Designing a nanobody against a cupin domain protein

The target is a cupin type-2 domain-containing protein from Actinomycetes.

Target sequence: MTDPRLTATGDPDAPPGIGWDVIDLPGAPFTVARLSVAPGCTTPIDSHAVTEVWVVARGSGELRYDGAAGIRLTEGDAVRFVPPRTHQLVNDGTETMVVHSVYWLDAR

Starting nanobody, numbered sequentially along the chain: QVQLQESGGGLVQAGGSLRLSCAASGNISSNYFMGWYRQAPGKEREFVAGILRSTTAYADSVKGRFTISRDNAKNTVYLQMNSLKPEDTAVYYCAADLLTRISDYWGQGTQVTVSS

Modelled complex:
Amino acid sequence: MTDPRLTATGDPDAPPGIGWDVIDLPGAPFTVARLSVAPGCTTPIDSHAVTEVWVVARGSGELRYDGAAGIRLTEGDAVRFVPPRTHQLVNDGTETMVVHSVYWLDAR
Amino acid sequence: QVQLQESGGGLVQAGGSLRLSCAASGNISSNYFMGWYRQAPGKEREFVAGILRSTTAYADSVKGRFTISRDNAKNTVYLQMNSLKPEDTAVYYCAADLLTRISDYWGQGTQVTVSS
Repeated sequence: MTDPRLTATGDPDAPPGIGWDVIDLPGAPFTVARLSVAPGCTTPIDSHAVTEVWVVARGSGELRYDGAAGIRLTEGDAVRFVPPRTHQLVNDGTETMVVHSVYWLDAR
Repeated sequence: QVQLQESGGGLVQAGGSLRLSCAASGNISSNYFMGWYRQAPGKEREFVAGILRSTTAYADSVKGRFTISRDNAKNTVYLQMNSLKPEDTAVYYCAADLLTRISDYWGQGTQVTVSS
């Protein structure tokens, strides 16, 4: 069977109201995931060794980047995170916010 | 849900080799970043080597001497450490990261001591 649709695997350890679904991409040098944040929820503060890009697919929220508040994200916005800076997303709205993530390890 | 256990540390003379292992008790897919970090007394923890899918990365201080690898069948990540120097002395930690803070998993560490 040839089916171009990909499957996703959820993170069973994700906090309540936070979804993290990783998309299986055999052979690709990057990974794609979907972050979902329920209304009124805030992601943990995160920092990691990989480079990550977010593209907002639905909803809006506040990005806290490297400890600073006040960056408003809306549908269509894209942001890039480089290690070791921290990031956190706050959904202060009434609808689920959906963000697509692409991440990879820079070879060095 | 994922637990990591390092092994393979010990005392070795300068110029020697050690191989560290990081065994996972849960299923670790190639979608997890797996990395080695180290912390010497009085210093901050520093990145040593990482692997995500087929891509590897190394700190400049270990490049050419250390090699990270993954055996998915054994659910284990390795750090081959060659040409060891006294400045490599540290506690070495294995970490797994699915890129959420809750999914960041750390081992308890294994001591590596390199005598001159």

All structures and effects on binding described here come from a computer model's assessment of the interface, not from measurement.

Trial 1. Problem: In the binder's CDR3, Leu98 grazes target Trp20 and Tyr103, while Leu99 rests against target Trp20, His48, Val50 and Tyr103. What happens on mutating leucine 98 to tryptophan and leucine 99 to tryptophan? Solution: Predicted binding is essentially unchanged, and the starting design remains the incumbent. Trp98 hydrogen-bonds to target Asp11, and Trp99 meets target Ile18, Trp20 and Leu35. The larger rings seem only to trade contacts.

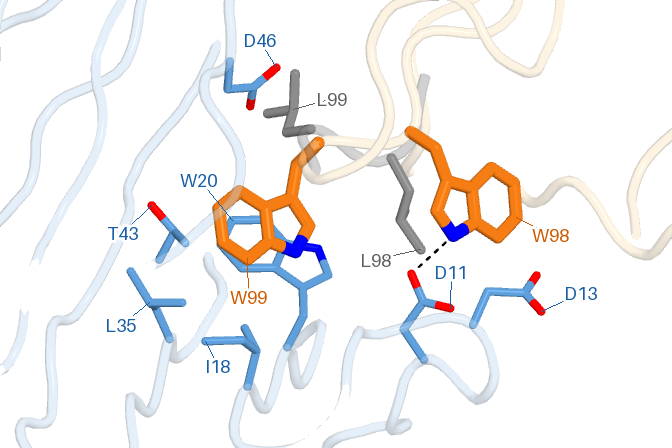
Leucines 98 and 99 to tryptophan near target Asp11, Ile18, Trp20 and Leu35, with old side chains gray, new ones orange and target residues blue. Only one of the repeated predictions is pictured each time, with dashes for its possible hydrogen bonds; the text counts only contacts that most of the models share.

Trial 2. Problem: Ser103 in CDR3 only brushes target Asp11. How does serine 103 to histidine fare? Solution: It scores about level with the incumbent and is not kept. His103 finds no lasting partner, suggesting that this position contributes little.

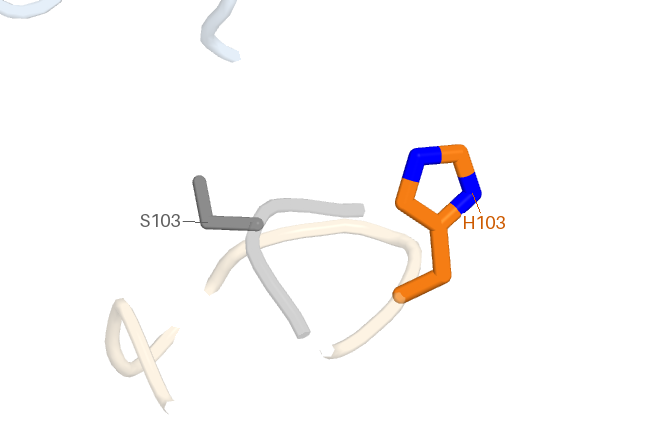
Serine 103 to histidine, with the old binder laid onto the new pose and no target residue close enough to draw.

Trial 3. Problem: Thr56 in CDR2 skims target Leu105, Ala107 and Arg108, and Asp104 in CDR3 lies near the like-charged target Asp46. What follows from threonine 56 to aspartate with aspartate 104 to glutamate? Solution: Predicted binding stays about the same, so the incumbent stands. Asp56 remains peripheral, and Glu104 makes no stable contact. Any relief of repulsion brings no evident net gain.

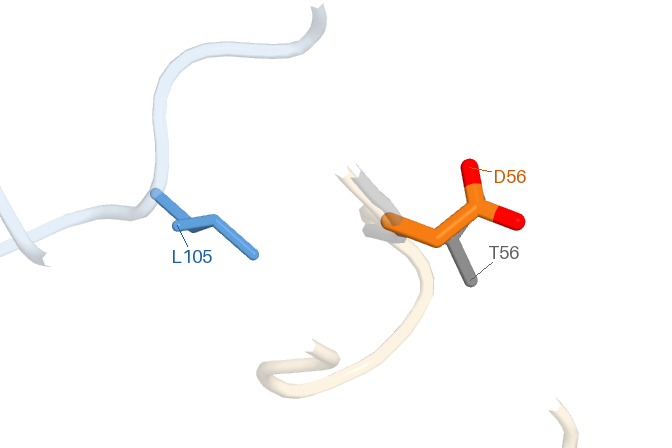
Threonine 56 to aspartate, beside target Leu105.

Trial 4. Problem: In CDR2, Leu52 lies against target Tyr103, Trp104 and Leu105, and Arg53 hydrogen-bonds to the target backbone at Leu25 and Ala28. What do leucine 52 to phenylalanine and arginine 53 to lysine do? Solution: The design is predicted to bind more tightly and becomes the incumbent. Phe52 keeps the same neighbors. Lys53 retains the bond to target Leu25, touches target Pro29 and hydrogen-bonds to target Thr31, which also gains a bond from binder Asn31. A ring may fill the aromatic patch better, but neither mutation can be credited alone.

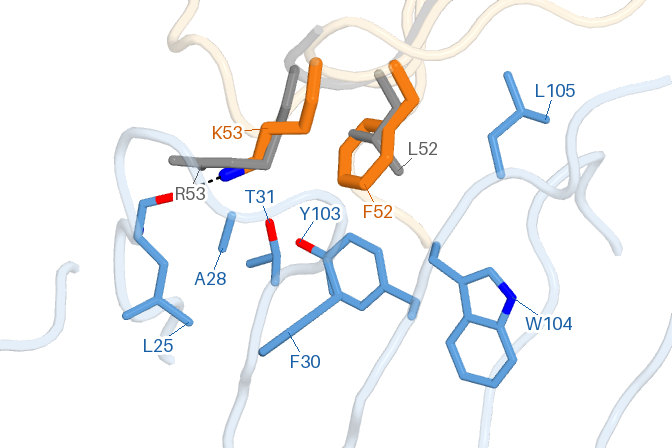
Leucine 52 to phenylalanine and arginine 53 to lysine, among target Leu25, Thr31, Tyr103, Trp104 and Leu105.

Trial 5. Problem: Ala59 in CDR2 has no persistent contact with the target. Does alanine 59 to glycine matter? Solution: Predicted binding is about unchanged, and the incumbent stays. Gly59 also lacks a partner, so the methyl group appears dispensable.

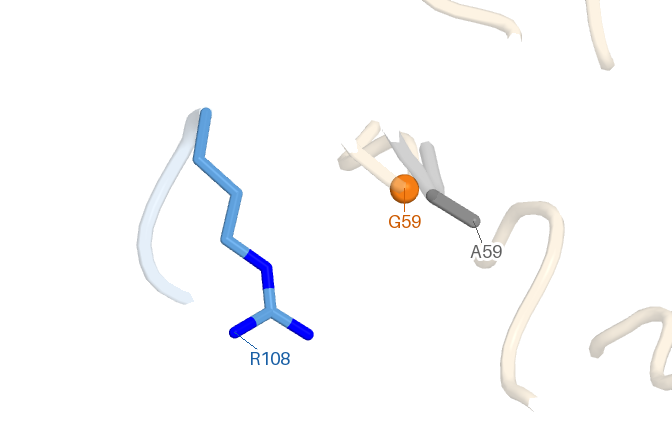
Alanine 59 to glycine, with target Arg108.

Trial 6. Problem: Binder Phe52 sits against target Tyr103, Trp104 and Leu105, and Thr100 in CDR3 against target Trp20. What comes of phenylalanine 52 to glycine with threonine 100 to serine? Solution: The pair scores far below the incumbent and is discarded. The model cannot place the binder reliably, so no new contacts can be described. Emptying a hydrophobic patch by removing the ring is a plausible cause, though the serine may contribute.

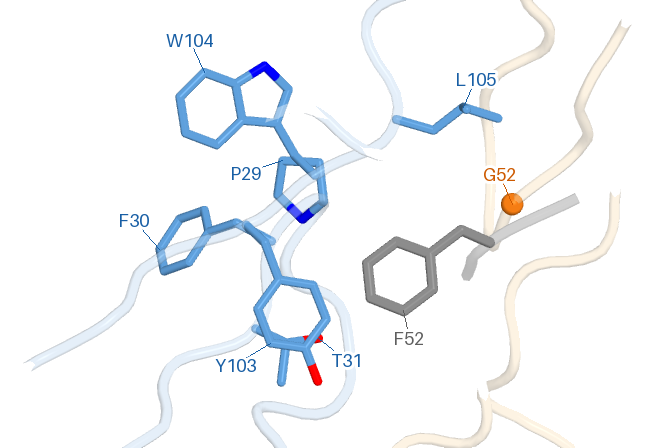
Phenylalanine 52 to glycine, near target Phe30, Tyr103, Trp104 and Leu105.

Trial 7. Problem: Binder Thr100 leans on target Trp20. What is the effect of threonine 100 to asparagine alone? Solution: Predicted binding is stronger, giving a new incumbent. Asn100 stays against target Trp20 and hydrogen-bonds to target Asp11, probably because its amide reaches farther than the hydroxyl did. Elsewhere, binder Leu98 meets target Val22, binder Leu99 meets target Glu52, and the backbone of binder Asn31 bonds to target Tyr103.

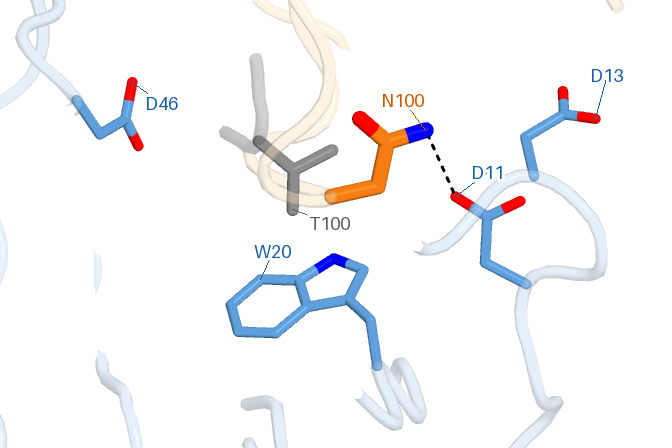
Threonine 100 to asparagine, with target Asp11, Asp13, Trp20 and Asp46.

Trial 8. Problem: Asn31 in CDR1 touches target Val22, hydrogen-bonds to target Thr31, and bonds through its backbone to target Tyr103. How does asparagine 31 to valine compare? Solution: It is predicted to bind more weakly and is dropped. Val31 has no stable contact, the binder shifts, and its Ala57 and Tyr58 lose interactions with target Arg108. Valine's side chain cannot hydrogen-bond, which probably costs the loop an anchor.

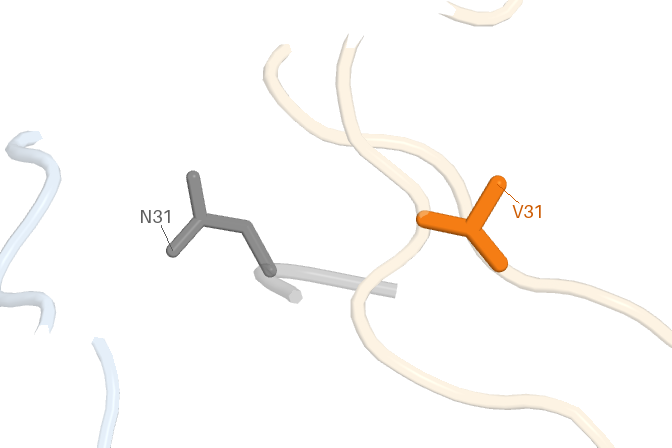
Asparagine 31 to valine, with the old binder laid onto the new pose and no target residue near enough to show.

Trial 9. Problem: Binder Asn31 contacts target Val22, Thr31 and Tyr103, while Tyr58 in CDR2 bonds backbone to backbone with target Arg108. What if asparagine 31 to valine comes with tyrosine 58 to asparagine? Solution: Predicted binding is reduced, and the incumbent holds. Val31 again disengages, the pose moves, and Asn58 only grazes target Arg108. The valine alone already scores below the incumbent, so the effect of Asn58 is unclear.

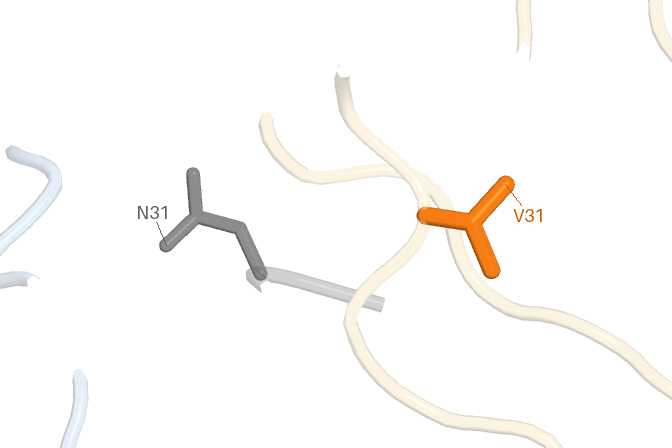
Asparagine 31 to valine in the double mutant, with the old binder overlaid on the new pose and no target residue in drawing range.

Trial 10. Problem: Thr55 in CDR2 touches target Leu105 and Ala107, and binder Leu99 nestles among target Trp20, His48, Val50, Glu52 and Tyr103. What do threonine 55 to valine and leucine 99 to proline bring? Solution: Predicted binding is weaker, and neither is kept. Val55 retains its neighbors and Pro99 loses only target Glu52. However, binder Leu98 loses a backbone hydrogen bond to target Trp20, and binder Asn100 exchanges its bond to target Asp11 for a backbone bond to target Asp46. Proline's constrained backbone may be reshaping CDR3.

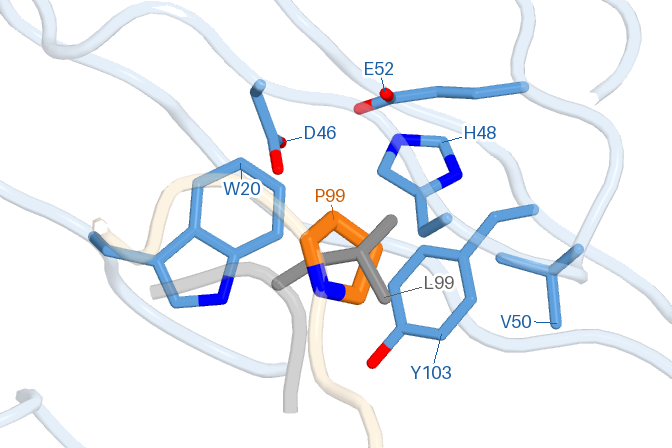
Leucine 99 to proline, among target Trp20, His48, Val50, Glu52 and Tyr103.

Trial 11. Problem: In CDR3, Ile102 rests on target Asp13 and Pro15, and Tyr105 hydrogen-bonds to target Asp13. What results from isoleucine 102 to proline with tyrosine 105 to glycine? Solution: The design scores above the incumbent and replaces it. Local contacts do not explain this, since Pro102 merely brushes target Pro15 and Pro44 and Gly105 has no steady partner. The benefit may be indirect: binder Asn31 gains a hydrogen bond to target Asp24, binder Tyr32 bonds to target Trp20, and binder Phe52 reaches target Val50, although some other packing is lost.

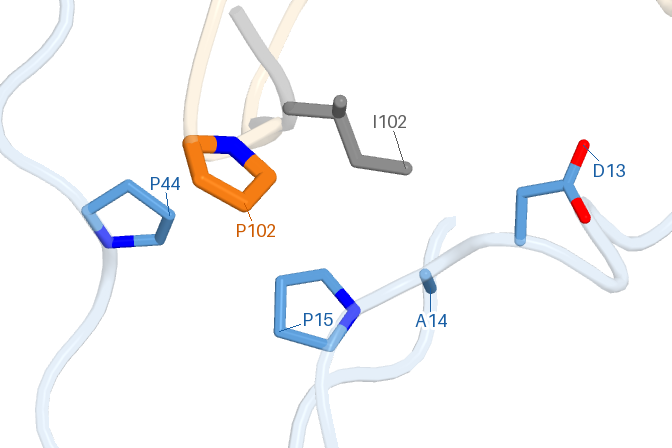
Isoleucine 102 to proline, near target Asp13, Ala14, Pro15 and Pro44.

Trial 12. Problem: Binder Phe52 now contacts target Phe30, Val50, Tyr103, Trp104 and Leu105, while binder Thr56 skims the target's C-terminal tail. How do phenylalanine 52 to leucine and threonine 56 to isoleucine fare? Solution: Predicted binding is reduced, so the incumbent remains. Leu52 does not reach target Phe30 or Val50, and binder Asn31 loses its bond to target Thr31. Ile56 stays peripheral, which points to the missing ring without proving it responsible.

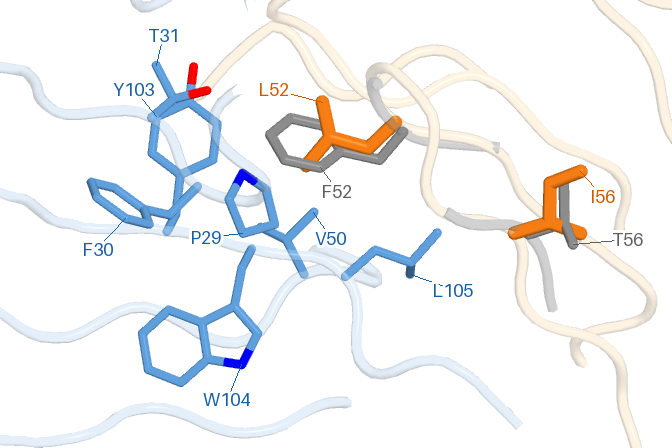
Phenylalanine 52 to leucine and threonine 56 to isoleucine, with target Phe30, Val50, Tyr103, Trp104 and Leu105.

Trial 13. Problem: Binder Leu99 now lies against target Trp20, His48 and Tyr103. What does leucine 99 to methionine do? Solution: It scores about even with the incumbent and is not adopted. Met99 keeps those neighbors and adds target Val50, but binder Tyr32 loses its bond to target Trp20, and binder Arg101 its salt bridge to target Asp13. Gains and losses may cancel.

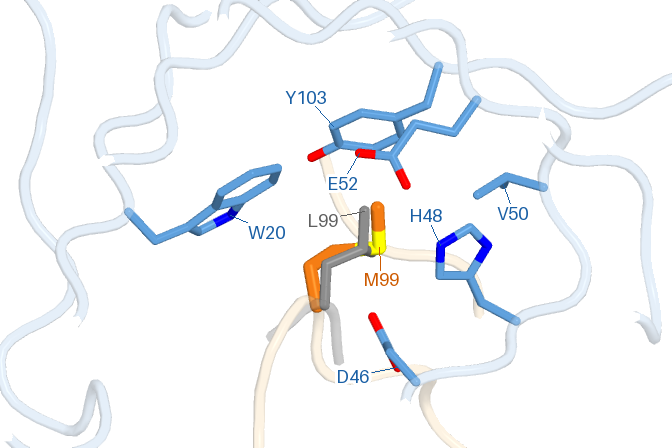
Leucine 99 to methionine, among target Trp20, His48, Val50 and Tyr103.

Trial 14. Problem: In CDR1, Asn27 hydrogen-bonds to target Asp11, and Tyr32 to target Trp20. What follows from asparagine 27 to alanine with tyrosine 32 to serine? Solution: The design is predicted to bind more weakly and is set aside. Neither new residue holds a contact, and binder Asn31 loses its backbone bond to target Tyr103. Alanine lacks a polar side chain and serine is probably too short, so either could be responsible.

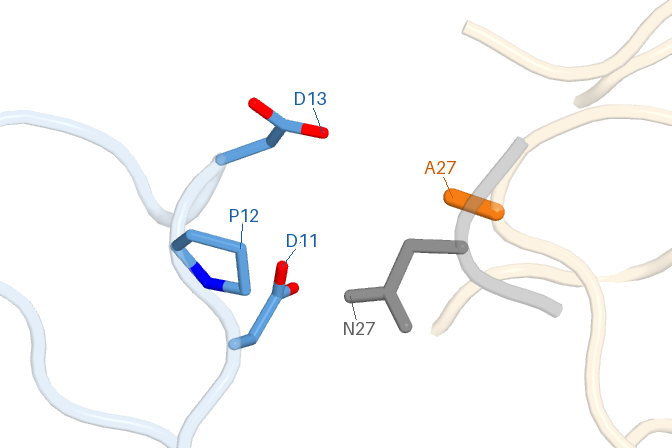
Asparagine 27 to alanine, near target Asp11, Pro12 and Asp13.

Trial 15. Problem: Arg101 in CDR3 forms salt bridges with target Asp11 and Asp13. How does arginine 101 to glutamine compare? Solution: It scores below the incumbent, and arginine stays. Gln101 hydrogen-bonds to target Asp11, but a neutral amide cannot form salt bridges. This acidic loop appears to prefer a positive partner.

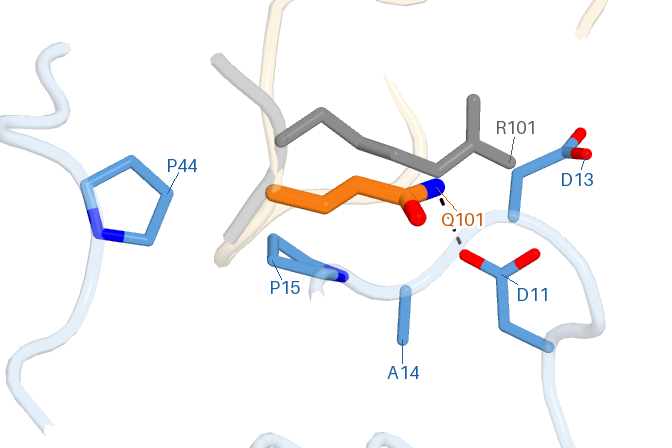
Arginine 101 to glutamine, with target Asp11, Asp13, Pro15 and Pro44.

Trial 16. Problem: Binder Asn31 hydrogen-bonds to target Asp24, Thr31 and Tyr103, and binder Arg101 pairs with target Asp11 and Asp13. What happens with asparagine 31 to aspartate and arginine 101 to proline? Solution: Predicted binding is far weaker, and both are rejected. Asp31 keeps only glancing contact, and Pro101 has no lasting partner. Repulsion from target Asp24 may compound the loss of the salt bridges, though the shares cannot be separated.

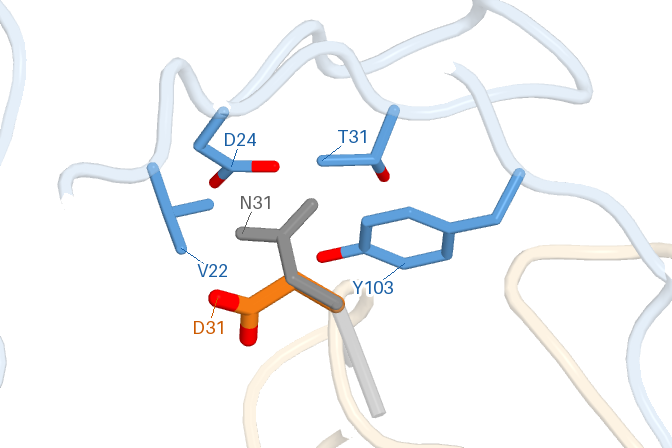
Asparagine 31 to aspartate, near target Val22, Asp24, Thr31 and Tyr103.

Trial 17. Problem: Binder Tyr32 hydrogen-bonds to target Trp20, and Ala57 in CDR2 sits against target Leu105. What comes of tyrosine 32 to phenylalanine with alanine 57 to tyrosine? Solution: The pair scores far below the incumbent and is not kept. No reliable pose emerges, so contacts cannot explain the result. Phe32 lacks the hydrogen-bonding hydroxyl, and Tyr57 may crowd the target's tail.

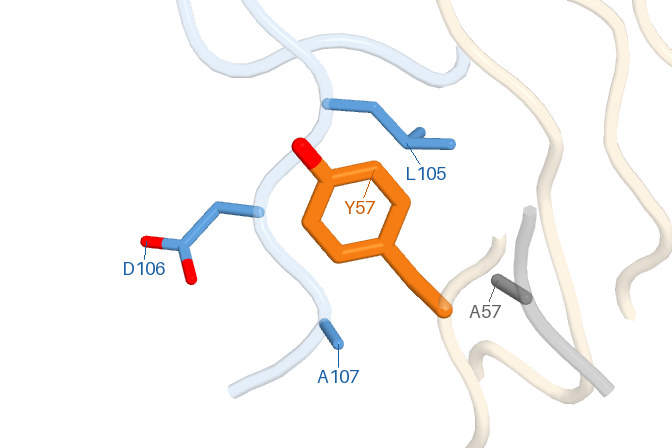
Alanine 57 to tyrosine, beside target Leu105, Asp106 and Ala107.

The best design is the incumbent from trial 11. It carries leucine 52 to phenylalanine, arginine 53 to lysine, threonine 100 to asparagine, isoleucine 102 to proline and tyrosine 105 to glycine. Its interface is modelled with confidence, and it is predicted to bind far more tightly than the start.

Final sequence: QVQLQESGGGLVQAGGSLRLSCAASGNISSNYFMGWYRQAPGKEREFVAGIFKSTTAYADSVKGRFTISRDNAKNTVYLQMNSLKPEDTAVYYCAADLLNRPSDGWGQGTQVTVSS

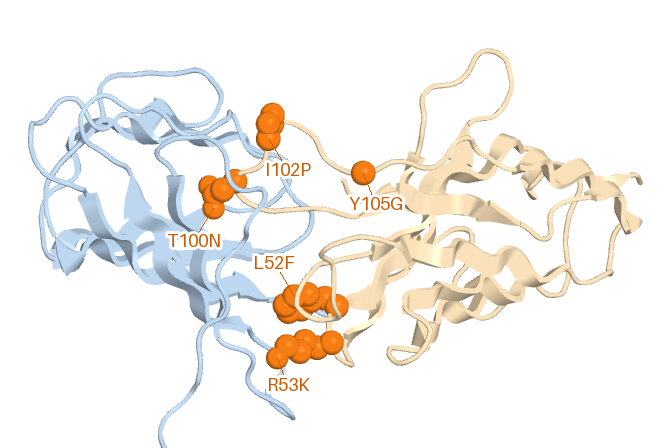
The final complex, with the target pale blue, the binder pale orange and side chains that differ from the start as orange spheres.

What does this target want from a binder? On its hydrophobic surface, the predictions favor an aromatic ring at binder position 52, against target Phe30, Val50, Tyr103, Trp104 and Leu105. They accept leucine or methionine at binder position 99, beside target Trp20, His48 and Tyr103. Binder Phe33, Thr55 and the small Ala57 add packing around target Leu105.

Around that surface, the predictions favor positive charges and hydrogen-bonding groups. Binder Arg101 pairs with target Asp11 and Asp13, and binder Lys53 with target Asp24 and the nearby backbone. Neutral amides suit binder position 31, facing target Asp24 and Thr31, and position 100, which ends up against target Trp20 with a backbone bond to target Asp46. Binder Asn27 and Tyr32 supply further hydrogen bonds.

The predictions argue against valine at binder position 31 and against losing the charge at 101. Less certainly, because the mutations come in pairs, they disfavor an acid at 31, a smaller residue at 52, bulk at 57, loss of the polar contacts at 27 and 32, and proline at 99 or 101, even though proline at 102 is favored alongside glycine at 105.